The target is the UPF0235 protein SAMN05216241_103101 from Alphaproteobacteria.

Target sequence: MDGPWDQLADGLRLRVRAQPGAKADRIDGLHAHADGRPALKVRVRAPAQDGKANTALTAFLAKRWGLKKADVTLTAGQTGRDKTVHLRGDPAELAARLAADCE

Starting nanobody sequence: QVQLVESGGALVQPGGSLRLSCAASGFTSRISAVRWYRQAPGKEREWVAGIWFRFDFLSYEDSVKGRFTISRDDARNTVYLQMNSLKPEDTAVYYCAAEVSYPDPSIPSKDYWGQGTQVTVSS

Predicted complex (target, then binder):
């Protein structure tokens, strides 16, 4: 199942376009990543400073998709809005959980 | 394998229009996305626009939004970039890239690139 991710043996490498300082945490569907590939746009209330938005992002996604916090890891883009998030788990099951949010 | 051929680049005056074509051949059934890039003299290649076929997702770099439109003709395996209201800063070699995905998850997606087509916007 295709989505804004690369499939890995141990999960998905998800592309995320983050918006910190928003009024609510929410997912806004597909938006462009830095090189034009689709990414999931995610708003978080937390401010961008001191890694607070990054922590809020991974926590929000873990709660949204019923994953352990340890299984949701920011792997690139710590200082920018174009981020890569690793989701640990069965790739097909993860893809199914994410499908509605990619529409 | 996939081969891509860009065409349609030309010299045009500011305010003019061009339509670029990216024609794909070979194993085209696995193409999941086509993206346009450009490289101006002395600059790094930058993303311009893209289409991801599964979701009909279209995206544009901010400086071209409202002026450039990407479209496709599946019968001809061709993606177009319609460029309107061209400006001198649009001068570049334009490249298309096709992302190819494989059903075996152990095989990573690959990008295939065309050789580029020159667009020059000048009086």
């Amino acid at each position: 199942m295709d989505g804004p991710w690369d499939q890995l043996a141990d999960g998905l490498r998800l592309r995320v376009r983050a918006q910190p300082g928003a009024k609510a945490d929410r997912i806004d569907g597909l938006h462009a990543h830095a090189d034009g590939r689709p990414a999931l746009k995610v708003r978080v209330r937390a401010p961008a400073q001191d890694g607070k938005a990054n922590t809020a992002l991974t926590a929000f996604l873990a709660k949204r998709w019923g994953l352990k916090k340890a299984d949701v890891t920011l792997t690139a883009g710590q200082t920018g809005r174009d981020k890569t998030v690793h989701l640990r788990g069965d790739p097909a099951e993860l893809a199914a959980r994410l499908a509605a949010d990619c529409e | 394998q996939v081969q891509l051929v860009e065409s349609g680049g030309a010299l045009v005056q500011p305010g003019g229009s061009l339509r670029l074509s990216c024609a794909a051949s070979g194993f085209t059934s696995r193409i999941s996305a086509v993206r346009w890039y450009r490289q101006a003299p002395g600059k790094e290649r930058e993303w311009v626009a893209g289409i991801w076929f599964r979701f009909d997702f279209l995206s544009y770099e901010d400086s071209v939004k409202g002026r450039f439109t990407i479209s496709r003709d599946d019968a001809r395996n061709t993606v177009y970039l319609q460029m309107n209201s061209l400006k001198p800063e649009d001068t570049a070699v334009y490249y298309c890239a096709a992302e190819v995905s494989y059903p075996d998850p152990s095989i990573p997606s690959k990008d295939y690139w065309g050789q580029g087509t020159q667009v020059t916007v000048s009086s």

Every structure and binding outcome here comes from computation, not from experiment.

## F57V with E99W

What do F57V and E99W do to the starting nanobody? The variant is expected to be a weaker binder, so the start remains the template, the design that receives the next mutations. In the template, F57 in CDR2 rests against target L30, H31, A32 and P38, and E99 in CDR3 forms a salt bridge with target R37. Valine offers less surface and tryptophan has no charge, but the variant cannot be placed reliably, so the cause is uncertain.

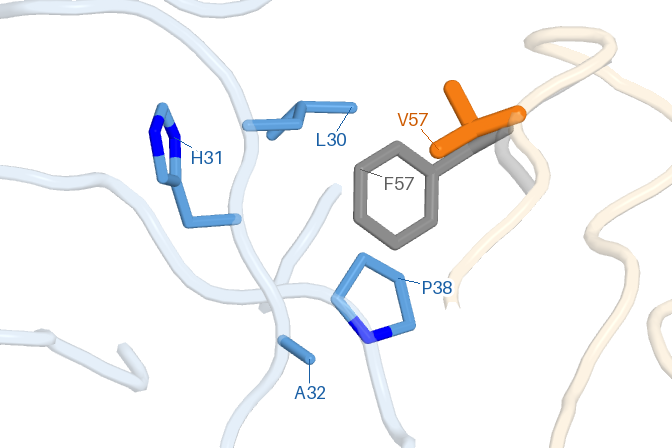
F57V overlaid on the template's pose by target L30, H31, A32 and P38, with the old side chain gray, the new one orange and target residues blue. In every panel, a dashed line is a polar contact in that particular model; the text goes by what most predictions agree on, which may be fewer bonds.

## S101R with Y102M

How does CDR3 respond to S101R and Y102M? Predicted affinity is higher, and both mutations enter the template. S101 has no lasting contact, whereas the long, positive R101 lies against target D2 and forms a salt bridge with it. That probably explains the gain, since neither residue at binder position 102 engages the target steadily.

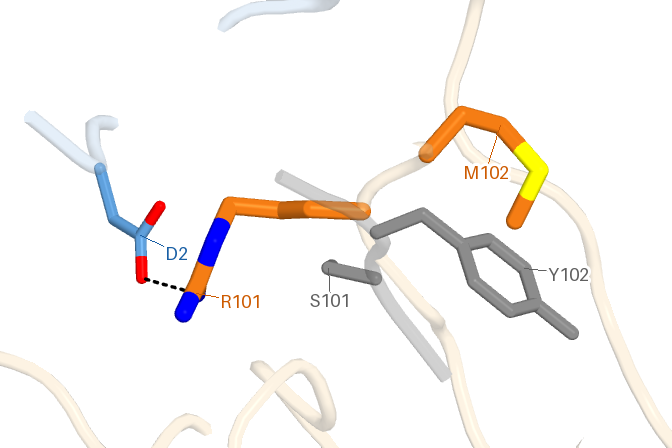
S101R and Y102M with target D2.

## D56N with R101S

What if D56N accompanies the reversal R101S? The pair is predicted to be harmful. Binder position 56 makes no stable contact before or after, so the likelier cause is the loss of the arginine's bridge to target D2.

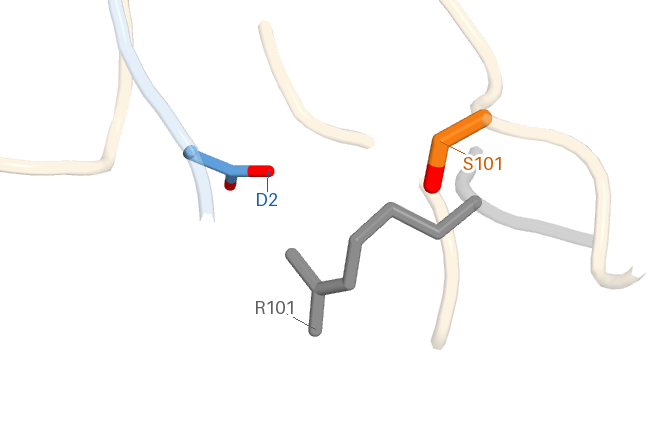
R101S beside target D2.

## P105S with P108L

What comes of replacing CDR3 prolines through P105S and P108L? This variant is less likely to bind, by the model. S105 turns a light touch on target Q7 into a backbone hydrogen bond, while binder position 108 only grazes that residue either way. The contacts do not explain the decline; perhaps the prolines help hold the loop's shape.

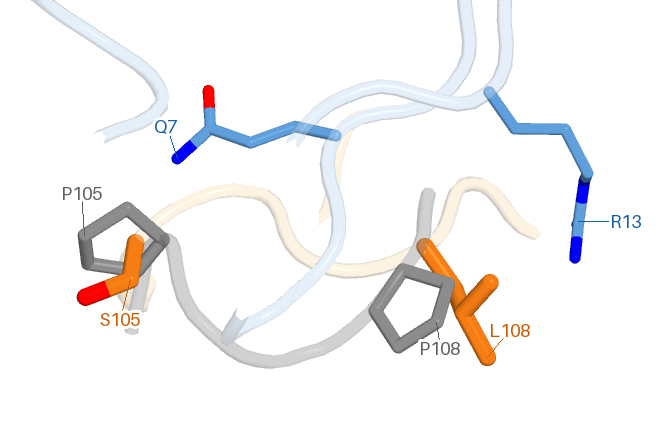
P105S and P108L with target Q7 and R13.

## S29F with S106L

How do the hydrophobic mutations S29F and S106L fare? Together they are predicted to be helpful, and both are kept. S106 sits against target A9, whereas L106 covers target Q7 and L8, plausibly burying more of that strand. Binder position 29 still has no steady contact, though its neighbor R30 gains a salt bridge to target D2, so either mutation may contribute.

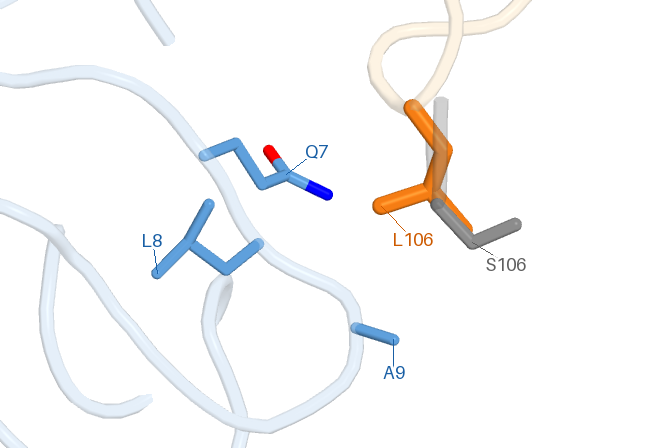
S106L along target Q7, L8 and A9.

## F57R with L106S

What follows from F57R and L106S? Predicted affinity is far lower, and no dependable pose emerges. The mutations remove both the ring lying on target L30, H31, A32 and P38 and the leucine on target Q7 and L8. Charged or small polar replacements probably suit these packing sites poorly.

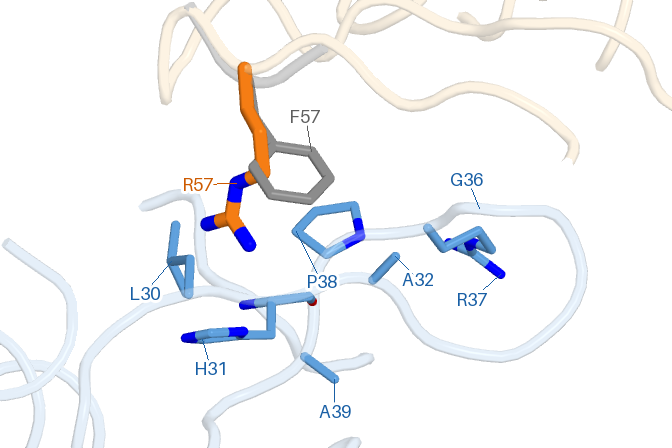
F57R overlaid on the template's pose near target L30, H31, A32 and P38.

## D56N with K110E

Does D56N with K110E change the prediction? The variant is expected to be a stronger binder and becomes the template. Neither position holds a steady contact before or after. Elsewhere, binder F55 gains packing against target A99, C102 and E103, while binder R30 and R54 lose polar bonds to target D2. The benefit seems indirect and cannot be assigned to either mutation.

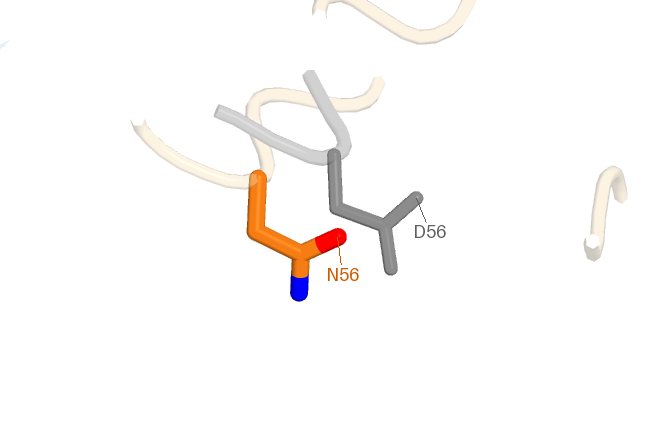
D56N, with no target residue near enough to draw.

## L106G with S109L

What happens when L106G and S109L move the leucine along CDR3? The move is predicted to be harmful. Glycine gives up the packing on target Q7, L8 and A9, and L109, like the serine it replaces, finds no steady partner. Leucine appears useful only where it can reach the target.

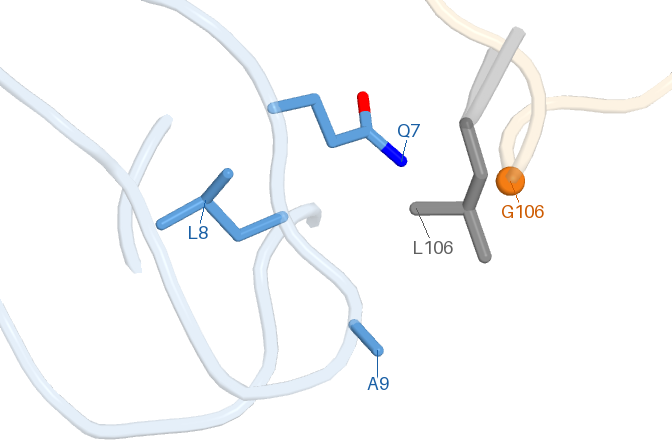
L106G beside target Q7, L8 and A9.

## F55Y with P105A

What is the effect of F55Y and P105A? By the model, the variant is much less likely to bind. Y55 keeps target L30 and C102 but trades target A99 and E103 for D2 and G3, hydrogen bonding to the D2 backbone. A105 only brushes target Q7, which binder L106 also releases. The new bond apparently cannot repay the lost packing.

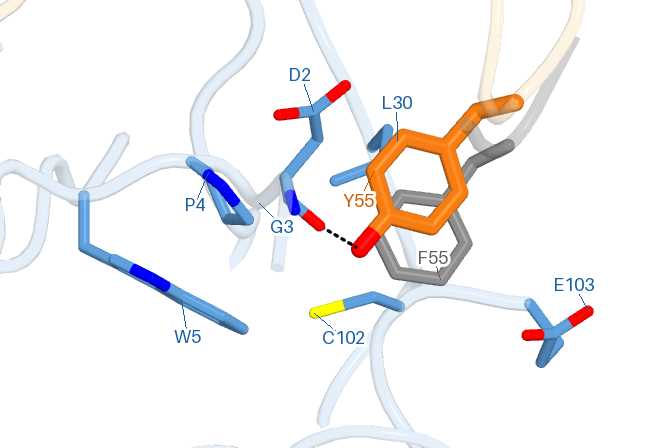
F55Y among target D2, G3, L30, C102 and E103.

## S32R with R101S

What if S32R and R101S shift the arginine to CDR1? A far weaker binder is expected. R32 takes over the salt bridge to target D2 and hydrogen bonds to the backbone of target G3 and W5. However, it also approaches target R15 and R37, and repulsion between these like charges may add to the cost of losing R101.

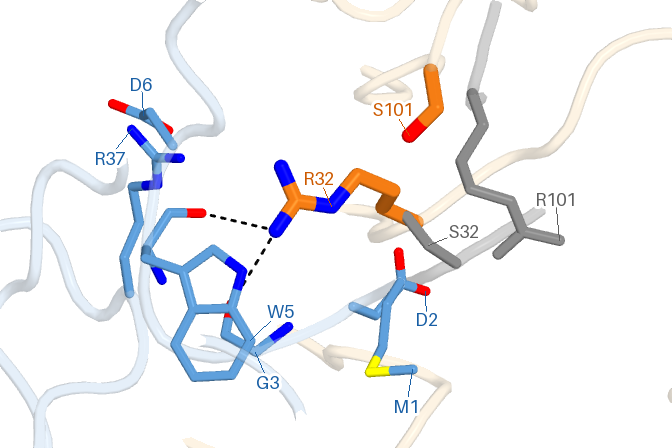
S32R and R101S with target D2, G3, W5 and R37.

## R101H with P105T

How do R101H and P105T compare with the template? Predicted affinity is lower. Histidine, shorter than arginine and mostly neutral, only skims target D2 and makes no salt bridge. T105 loses the proline's packing on target Q7, so both mutations could matter.

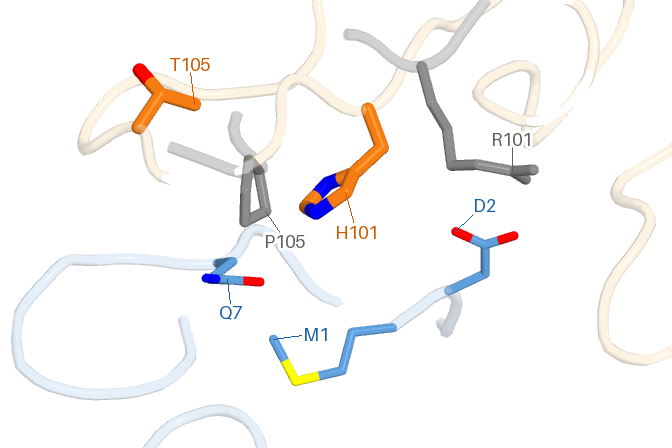
R101H and P105T near target M1, D2 and Q7.

## W52F with R101S

Where do W52F and R101S lead? They are predicted to be harmful together. W52 spans target G36, R37 and P38, whereas the smaller F52 keeps only P38 of these and meets target M1, D2 and G3. S101 hydrogen bonds to the backbone of target M1, probably a poor substitute for the salt bridge.

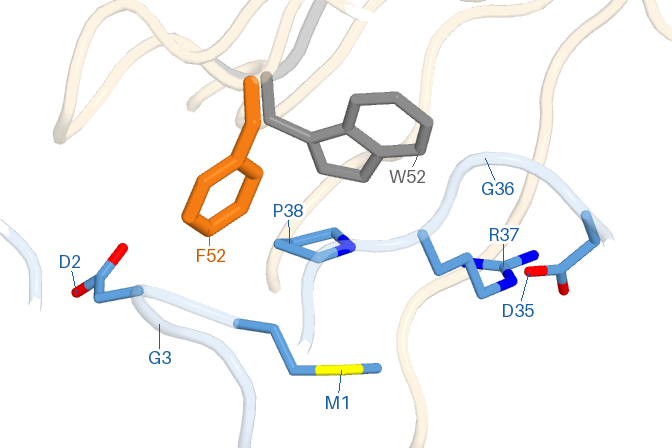
W52F with target M1 to G3 and D35 to P38.

## M102G with L106T

What do the smaller side chains of M102G and L106T bring? The model makes binding less likely. T106 reaches target L8 but not the flanking Q7 and A9 that leucine covers. Binder position 102 has no stable contact either way, although glycine might loosen the loop.

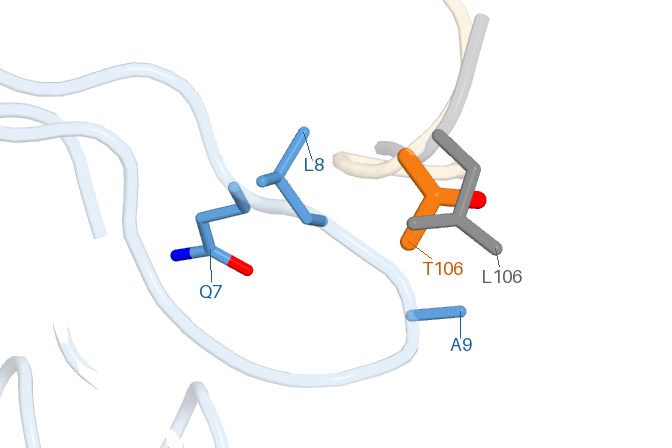
L106T next to target Q7, L8 and A9.

## F57T with S59H

How does CDR2 take F57T and S59H? Predicted affinity is much lower. Of the patch that F57 covers, T57 merely grazes target L30. Binder position 59 switches its hydrogen bond from the backbone of target G36 to that of target L30. The nanobody shifts and W52 leaves target G36 and R37, suggesting that the original pair helps set the pose.

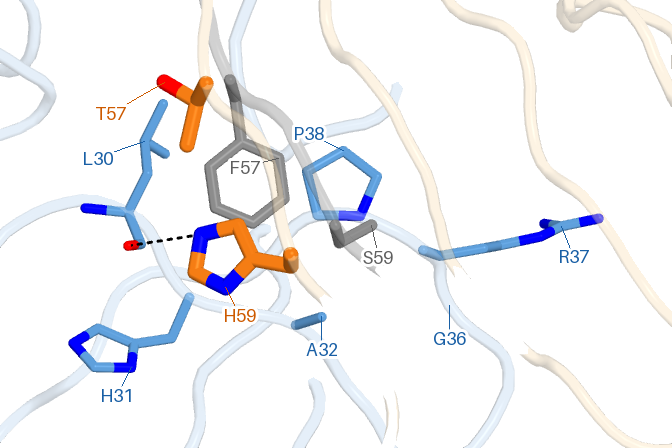
F57T and S59H with target L30 to A32 and G36 to P38.

## F55Y with P105T

What about F55Y paired with P105T? The combination is predicted to be very harmful. Y55 again bonds to the backbone of target D2 and leaves target A99 and E103. T105 hardly reaches target Q7, and binder L106 loses its packing along that strand. Both tyrosine variants also replace P105, so the hydroxyl's own cost remains unknown.

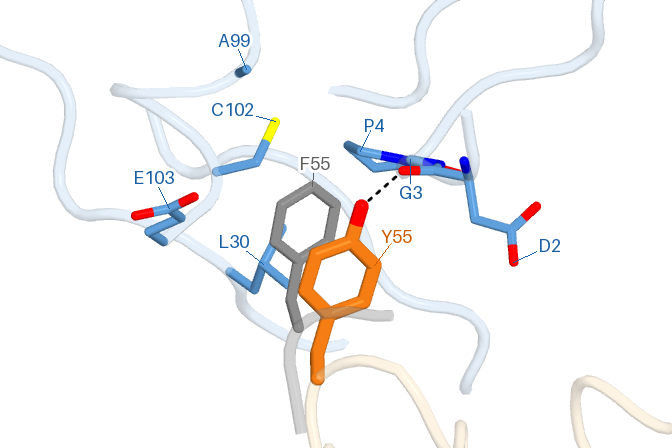
F55Y near target D2, L30, A99, C102 and E103.

## R101S with L106S

What does restoring serines through R101S and L106S do? The result is expected to be a weaker binder. The salt bridge to target D2 and the packing on target Q7, L8 and A9 disappear. Binder R30 pairs with target D2 instead, apparently without making up the difference.

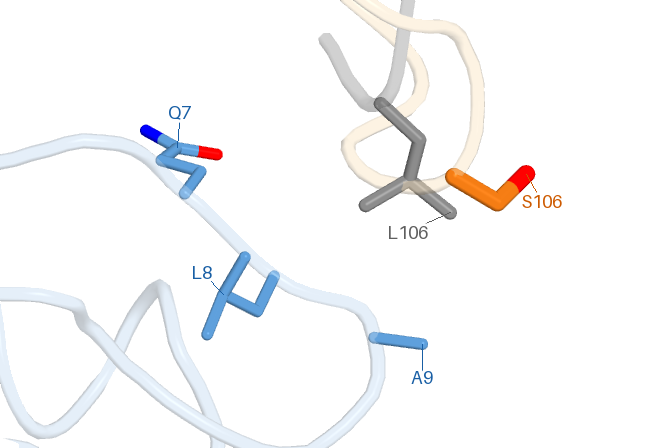
L106S alongside target Q7, L8 and A9.

## W52H with L106S

How does a variant carrying W52H and L106S behave? It is far less likely to bind, by the model. H52 leaves target G36, R37 and P38 for target D2, S106 makes no lasting contact, and the pose shifts. Shrinking side chains at separate packing sites probably leaves too little to hold the original orientation.

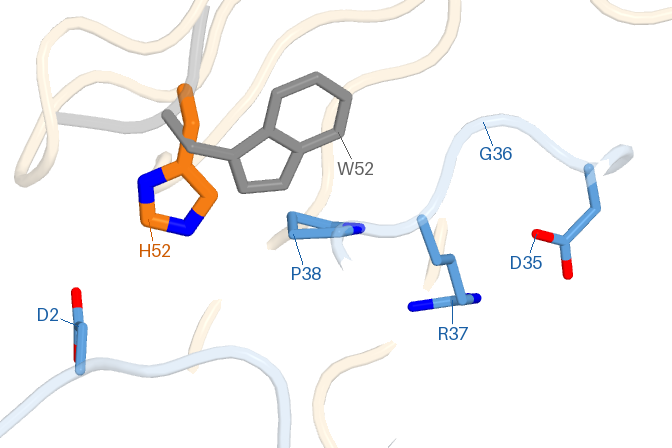
W52H with target D2 and D35 to P38.

## R101S with S109G

What results from R101S and S109G? Predicted affinity is lower. S101 hydrogen bonds to target D2 and binder R30 forms a salt bridge there, yet these seem not to replace R101. Binder position 109 has no steady contact in either form, though glycine could affect loop flexibility.

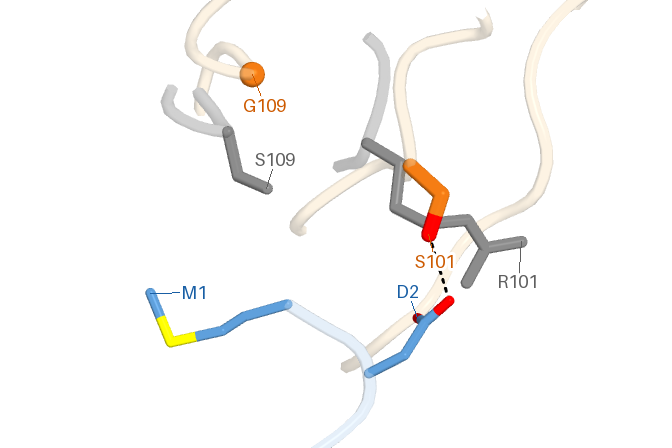
R101S and S109G with target M1 and D2.

## The resulting design

Which design leads overall? It is the template carrying S29F, D56N, S101R, Y102M, S106L and K110E. It is expected to be a far stronger binder than the start, with an interface predicted at moderate confidence.

Final nanobody sequence: QVQLVESGGALVQPGGSLRLSCAASGFTFRISAVRWYRQAPGKEREWVAGIWFRFNFLSYEDSVKGRFTISRDDARNTVYLQMNSLKPEDTAVYYCAAEVRMPDPLIPSEDYWGQGTQVTVSS

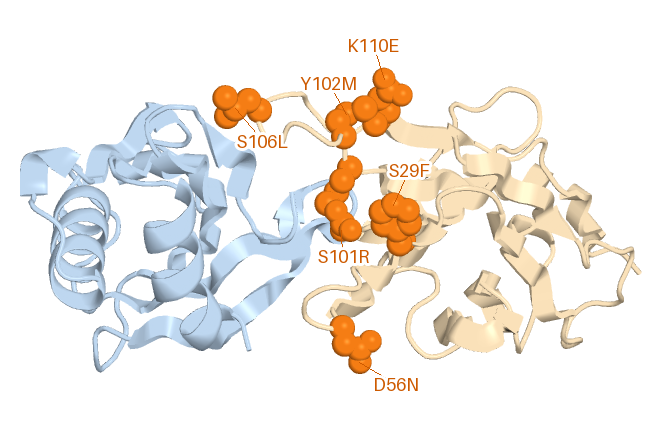
The whole final complex, with the target pale blue, the binder pale orange and side chains that differ from the start as orange spheres.

What does this target want from a binder? The predictions favor a broad aromatic face: W47 on target D35 and G36, W52 on target G36 to P38, F57 on target L30 to A32 and P38, and F55 between target L30 and the C-terminal A99, C102 and E103. Beside these, the small, polar S59 bonds to the backbone of target G36. In CDR3, they favor arginine at 101 to pair with target D2, and proline at 105 with leucine at 106 to cover target Q7 to A9.

The predictions disfavor shrinking the rings at binder positions 52 and 57, adding polarity at 55 or 57, replacing P105 or R101, shortening L106, and placing positive charge near target R15 and R37. Because the mutations come in pairs, these individual preferences are inferences. Across the variants, new hydrogen bonds repeatedly fail to restore predicted affinity once packing or the R101 salt bridge is lost.